Editing a nanobody against ribosomal protein uL29

An aspartate juts from a helix of uL29, a protein of the bacterial large ribosomal subunit, with leucines and other charged side chains around it. This surface is our target, and the binder is a nanobody. Every structure and binding effect here is computed, and however believable, none is measured.

Target sequence: MKVNELRELERQDLLEKLKQLQEKLLDLRIQASQGRMTNPSGIRQIKKDIARIKTLLREKELGIDRGA

Starting nanobody: QVQLQESGGGLVQAGGSLRLSCTTSGFVDDIIRMSWFRQAPGEEREFVGAIRLASGRTDYADSVKGRFTISRDNAKNTFYLQMNSLKTEDTAVYYCAALVLILSPDGPAYLKYYWGQGTQVTVSS

Backbone model:
Amino acid sequence: MKVNELRELERQDLLEKLKQLQEKLLDLRIQASQGRMTNPSGIRQIKKDIARIKTLLREKELGIDRGA
Amino acid sequence: QVQLQESGGGLVQAGGSLRLSCTTSGFVDDIIRMSWFRQAPGEEREFVGAIRLASGRTDYADSVKGRFTISRDNAKNTFYLQMNSLKTEDTAVYYCAALVLILSPDGPAYLKYYWGQGTQVTVSS
Repeated sequence: MKVNELRELERQDLLEKLKQLQEKLLDLRIQASQGRMTNPSGIRQIKKDIARIKTLLREKELGIDRGA
Repeated sequence: QVQLQESGGGLVQAGGSLRLSCTTSGFVDDIIRMSWFRQAPGEEREFVGAIRLASGRTDYADSVKGRFTISRDNAKNTFYLQMNSLKTEDTAVYYCAALVLILSPDGPAYLKYYWGQGTQVTVSS
């Protein structure tokens, strides 16, 4: 794999992931309100992932990159 | 893992049209973007276009803008590249690629591409 095929983490990718997670969280909350929740730990994990994405967005705004 | 299979390639005359398909399987829920790339012999892979799966936003390389359109069928986990007004310069192997954002606990997040095997498109004059 060439070096320029490694994708730098972009703000747009983080925003897309955030939207994906928020939609999944809403869907799970709707399922719970209908008595159909089958993965109660899923809401907690999605909330953690959302918080992680928001932190990464803040780090990019401040120019902090932890790298891989 | 995410697995990708392209289809729909072939031989077509300049000015013609083709529709490529990319079927996804495996852990598809984590995909944030589906992209099409192409590679002519002896060249590096070049971006053609992409669709962002949560927003539905599409982006295209300038060389194909207005001629190529990306769409999806959520029920079938299938993504399409509609190629119109084809030119001989469009001759290449076309790859679909799924972009996944990997979240590591307490570590860095990063992007990973999963690639299909490619499908040949040949545009004759």

Numbering is sequential along each chain, with no antibody scheme. The aspartate is target D13, which starts out in salt bridges with binder R33 in CDR1 and binder R52 in CDR2. CDR2 also meets target Q12, E16 and Q20, while CDR3 reaches target L9, K17, D49, R52 and I53. Both chains have an R52, so watch whose is meant. Each trial edits the baseline, the best design so far, and only an improvement replaces it.

Is predicted binding to the target worse or better with D30S+L103N+Y113K? Prediction: neither; about unchanged. In CDR3, binder N103 trades leucine's packing against target D49 and I53 for hydrogen bonds to target D49 and R52. Binder S30 and K113 hardly engage. The pose shifts, gaining some contacts but losing backbone hydrogen bonds to target E16 and Q20. These changes may cancel, and the baseline stays.

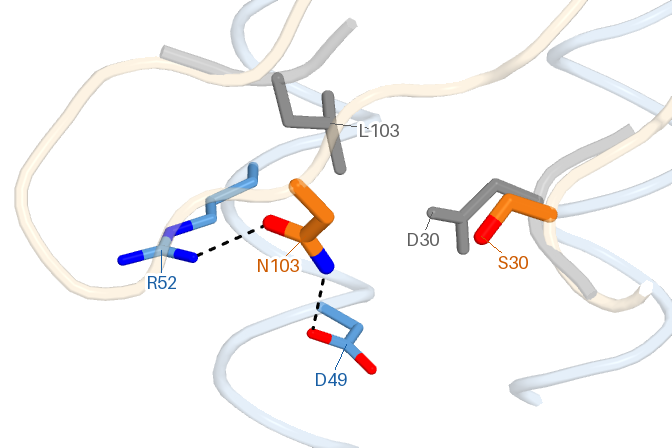
L103N+D30S with target D49 and R52, the old binder overlaid on the new pose; old side chains are gray, new ones orange and target residues blue. Throughout, dashed lines are the polar contacts of just the one model drawn; some don't hold up in repeat predictions, and the text doesn't count them.

Is predicted binding lower or higher after D29Y+R52W+R57D? Prediction: lower. The variant has no reliable pose, so we reason from the old contacts. Binder R52 gives up the charge that pairs with target D13, and binder R57, which hydrogen-bonds to target Q12, turns acidic beside an acidic helix. Either could hurt, as could D29Y in CDR1.

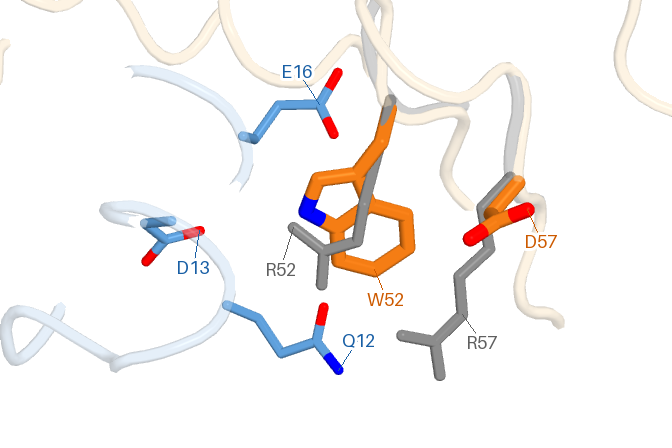
R52W+R57D on the earlier pose, with target Q12, D13 and E16.

What verdict would you give L101R for binding the target? Prediction: unfavourable; binding goes down. Binder L101 in CDR3 rests against target L9 and K17. The variant cannot be placed with confidence, but arginine probably spoils a greasy contact while bringing positive charge near the lysine.

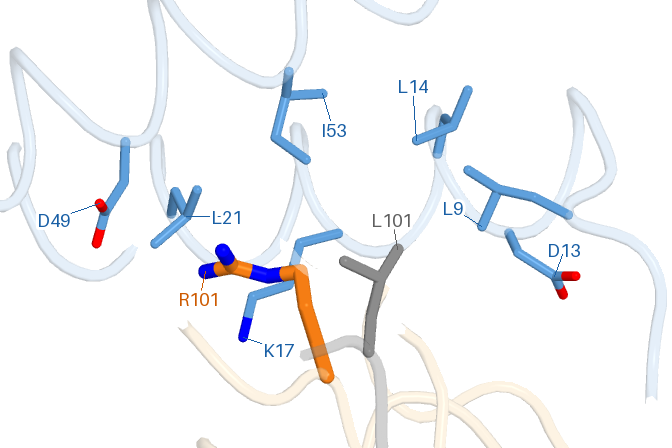
L101R on the earlier pose, among target L9, D13, L14, K17 and I53.

Is modelled binding worse or better with R52K+S55G+L101D? Prediction: far worse. No dependable pose emerges. Lysine keeps the charge facing target D13 but shortens its reach, glycine removes the hydroxyl that bonds to target E16, and aspartate puts a charge where leucine meets target L9. We cannot divide the blame.

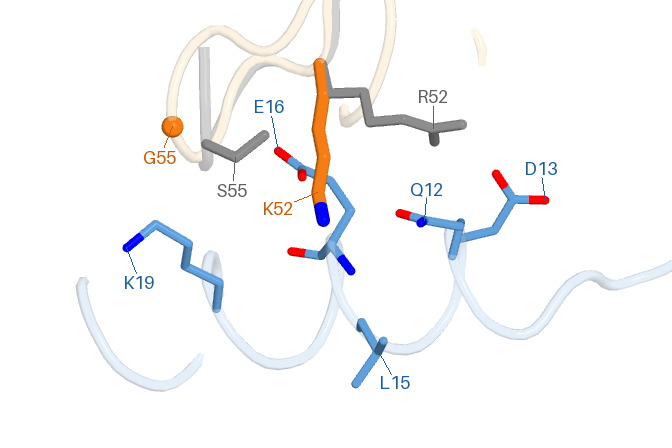
R52K+S55G on the earlier pose, with target Q12, D13, E16 and K19.

Is expected binding lower or higher after M34V+S104A+G107E? Prediction: higher. In CDR3, binder A104 gains a backbone hydrogen bond to target R52, and E107 keeps the one glycine makes, while V34 stays off the target. The pose shifts: binder L103 also bonds to target R52 through its backbone, and binder R33 and L99 press against target D13, although backbone bonds to target E16 and Q20 go. A closer grip on the target's arginine may explain the gain, but no edit is isolated. All three enter the baseline.

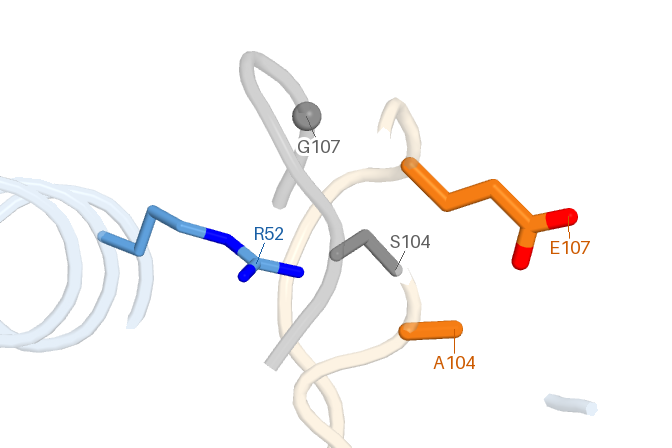
S104A+G107E with target R52, the old binder overlaid on the new pose.

How would you judge R33V+E107S+K112W for binding? Prediction: very unfavourable; binding falls sharply. Valine cannot replace binder R33's salt bridge to target D13, which makes it a natural suspect. Yet binder E107 bonds to target R52 and binder K112 touches target A68, and without a trustworthy pose those edits remain suspects too.

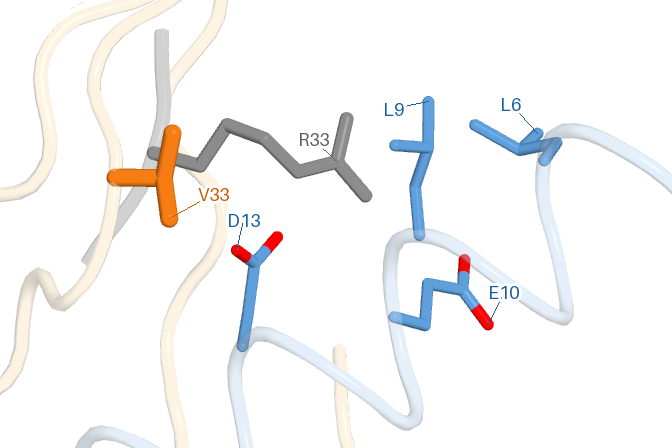
R33V with target L6, L9, E10 and D13.

Is computed binding worse or better with I32N+R33K+R57T? Prediction: far worse. In the baseline, binder I32 and R33 both lie against target D13, while binder R57 has no lasting contact. The new pose is uncertain, but disturbing CDR1 around the aspartate is a plausible cause, even with the positive charge at 33 preserved.

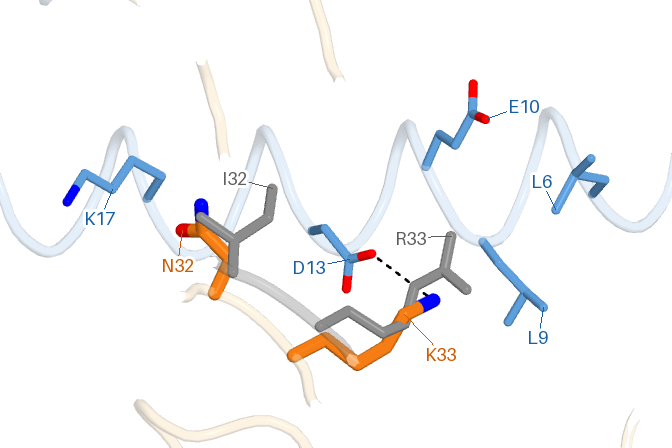
I32N+R33K with target L9, E10, D13 and K17.

Is predicted binding lower or higher after R33H alone? Prediction: lower. Binder H33 still fits against target D13 and also touches target L9, but a hydrogen bond replaces the salt bridge. Histidine is shorter and mostly neutral, so it is probably a poorer partner for the carboxylate.

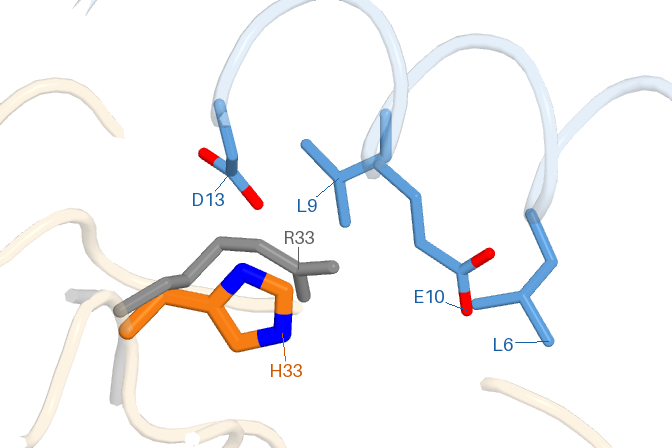
R33H with target L6, L9, E10 and D13.

What is your verdict on L103D+A104D? Prediction: very unfavourable; binding drops steeply. Binder L103 lies against target D49 and R52, and both edited positions bond to that arginine through the backbone. Acids might seem to suit it, yet no convincing pose results. Lost packing and repulsion from target D49 may outweigh any attraction.

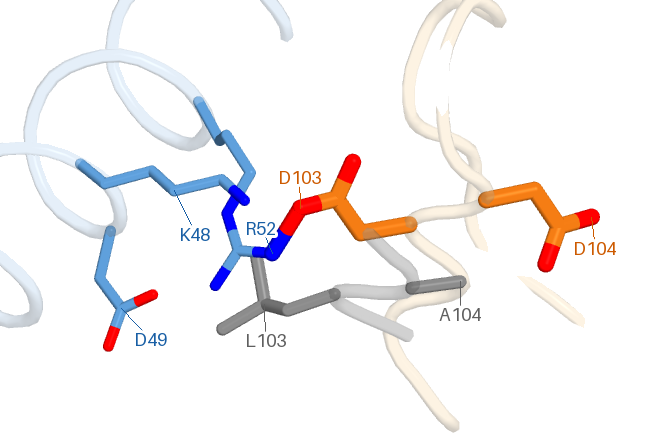
L103D+A104D with target K48, D49 and R52.

Is modelled binding worse or better with S55K+A109Y? Prediction: far worse. Binder position 55 loses its hydrogen bond to target E16 and sets a positive charge near target K19. Binder Y109 leans on target L56 where alanine meets target R52, and binder L103 loses its backbone bond to that arginine. Repulsion in CDR2 and bulk in CDR3 could both contribute.

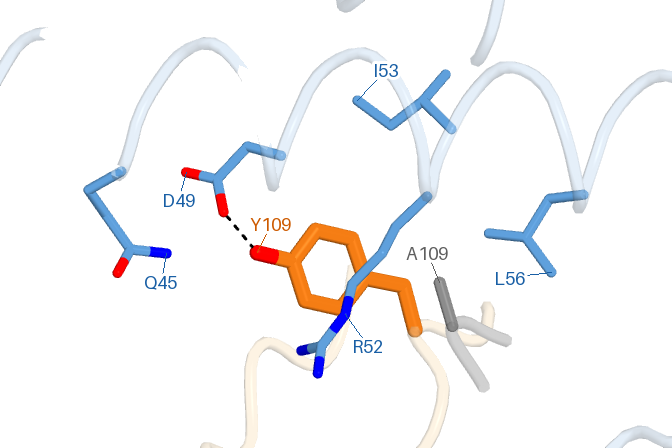
A109Y with target D49, R52, I53 and L56.

Is expected binding lower or higher after L99P+L103V? Prediction: lower. Binder P99 only grazes target D13, and the shorter V103 loses target D49 while still touching target R52. The backbone bonds from binder positions 103, 104 and 107 to that arginine vanish. Gains elsewhere, including a salt bridge from binder R52 to target E16, apparently cannot offset a loosened CDR3.

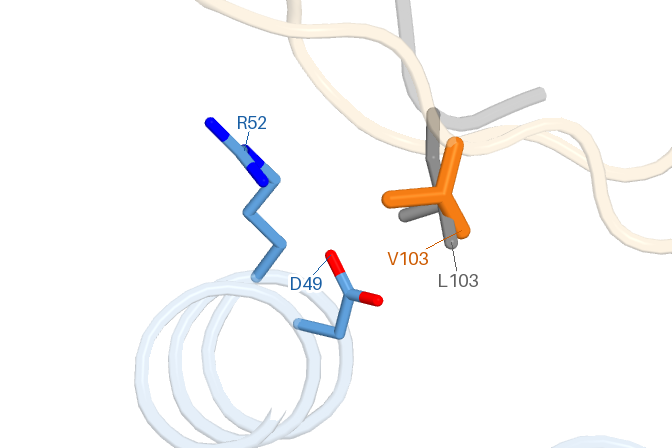
L103V with target D49 and R52.

What verdict would you give R52N in the binder? Prediction: favourable; binding goes up. Asparagine gives up the salt bridge but hydrogen-bonds to target D13 and E16, and nearby binder R57 now forms salt bridges with both. Binder S55 settles against target E16, while binder L99 leaves target D13. The smaller residue may let another arginine take over the charge pairing. N52 joins the baseline.

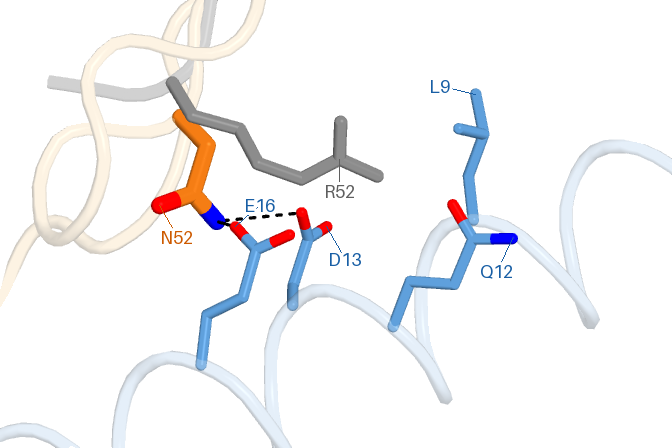
Binder R52N with target L9, Q12, D13 and E16.

Is computed binding worse or better with K112E? Prediction: worse. Neither residue at this CDR3 position holds a steady contact with the target, and the only gain is binder A109 touching target R52. The contacts do not explain this result.

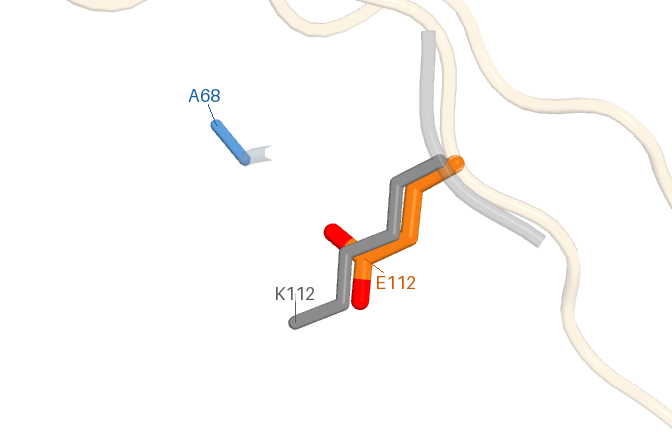
K112E with target A68.

Is predicted binding lower or higher after R33K alone? Prediction: much lower. Binder K33 keeps the salt bridge to target D13 but loses arginine's contact with target L9, as does F47 in the binder's framework. Charge alone seems insufficient: arginine's long, flat-ended side chain may serve the aspartate and the leucine at once.

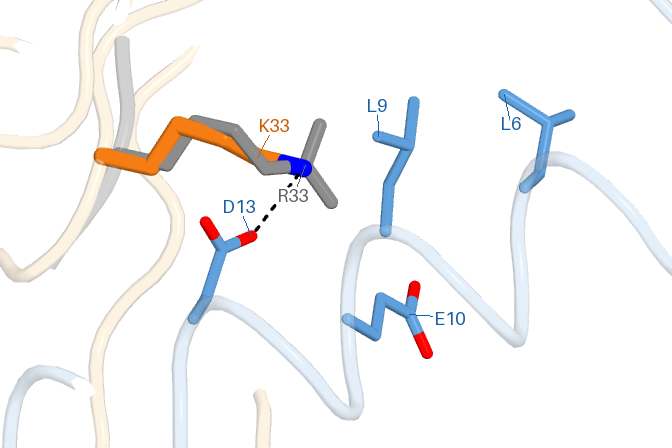
R33K with target L6, L9, E10 and D13.

How would you judge L111P for binding? Prediction: very unfavourable; binding goes far down. Binder L111 in CDR3 nestles against target E10 and L14. With proline the pose is unresolved; its ring probably removes that packing and may distort the loop's backbone.

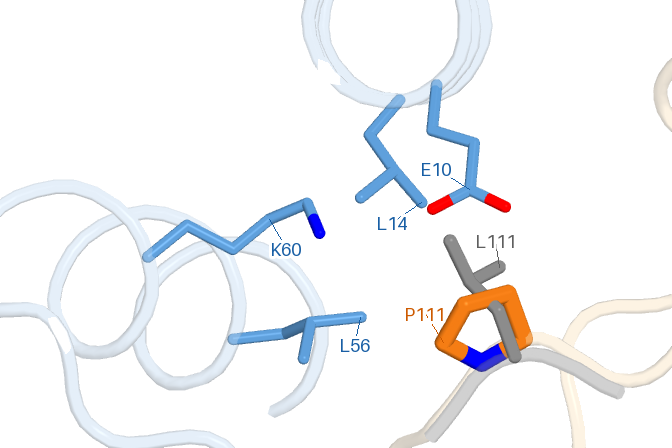
L111P with target E10, L14, L56 and K60.

Is modelled binding worse or better with N52R+A54I? Prediction: better. Binder R52 regains its salt bridge to target D13 and hydrogen-bonds to target Q12 and the backbone of target L9, while binder R57 loses its salt bridges. Binder I54 adds target K17 to alanine's contacts with target E16 and Q20. Both edits are kept. Since the result differs from the baseline before R52N only by A54I, isoleucine earns the credit over that design, probably by covering more of the helix.

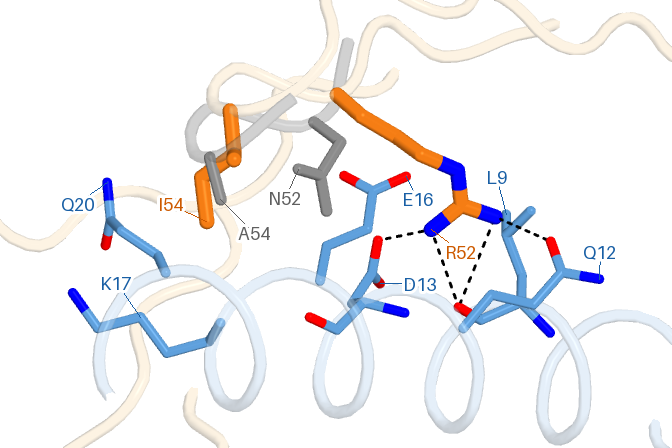
N52R+A54I with target L9, Q12, D13, E16, K17 and Q20.

That design is the best overall. It carries M34V+A54I+S104A+G107E and is predicted to bind far better than the start, with moderate confidence in its interface.

Final nanobody: QVQLQESGGGLVQAGGSLRLSCTTSGFVDDIIRVSWFRQAPGEEREFVGAIRLISGRTDYADSVKGRFTISRDNAKNTFYLQMNSLKTEDTAVYYCAALVLILAPDEPAYLKYYWGQGTQVTVSS

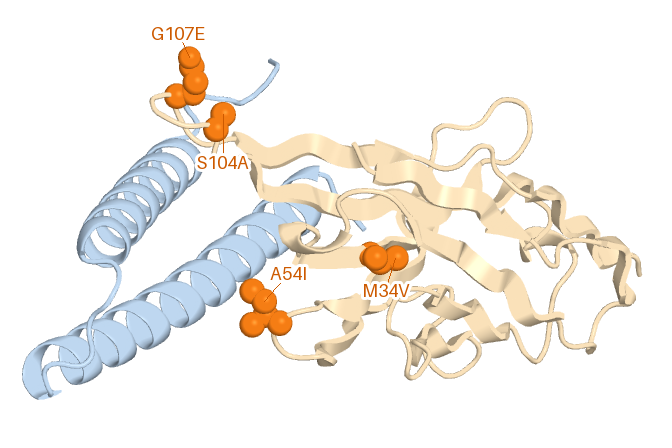
The final complex, with the target pale blue, the binder pale orange and side chains that differ from the start as orange spheres.

So what does this target want? Around target D13, the predictions favour arginine at binder position 33, where neither lysine nor histidine substitutes, and a hydrogen-bonding partner at binder position 52, either arginine or asparagine backed by binder R57. Along target E16, K17 and Q20, they favour isoleucine at 54, with the small, polar S55 retained beside it.

In CDR3, the predictions favour leucines at 101 and 111 against the patch around target L14. On the weaker evidence of combined edits, they also favour leucines at 99 and 103, small residues at 104 and 109, and a backbone that bonds to target R52 at 104 and 107. They argue against charges or proline in place of those leucines, a positive charge near target K19, and glutamate at binder position 112.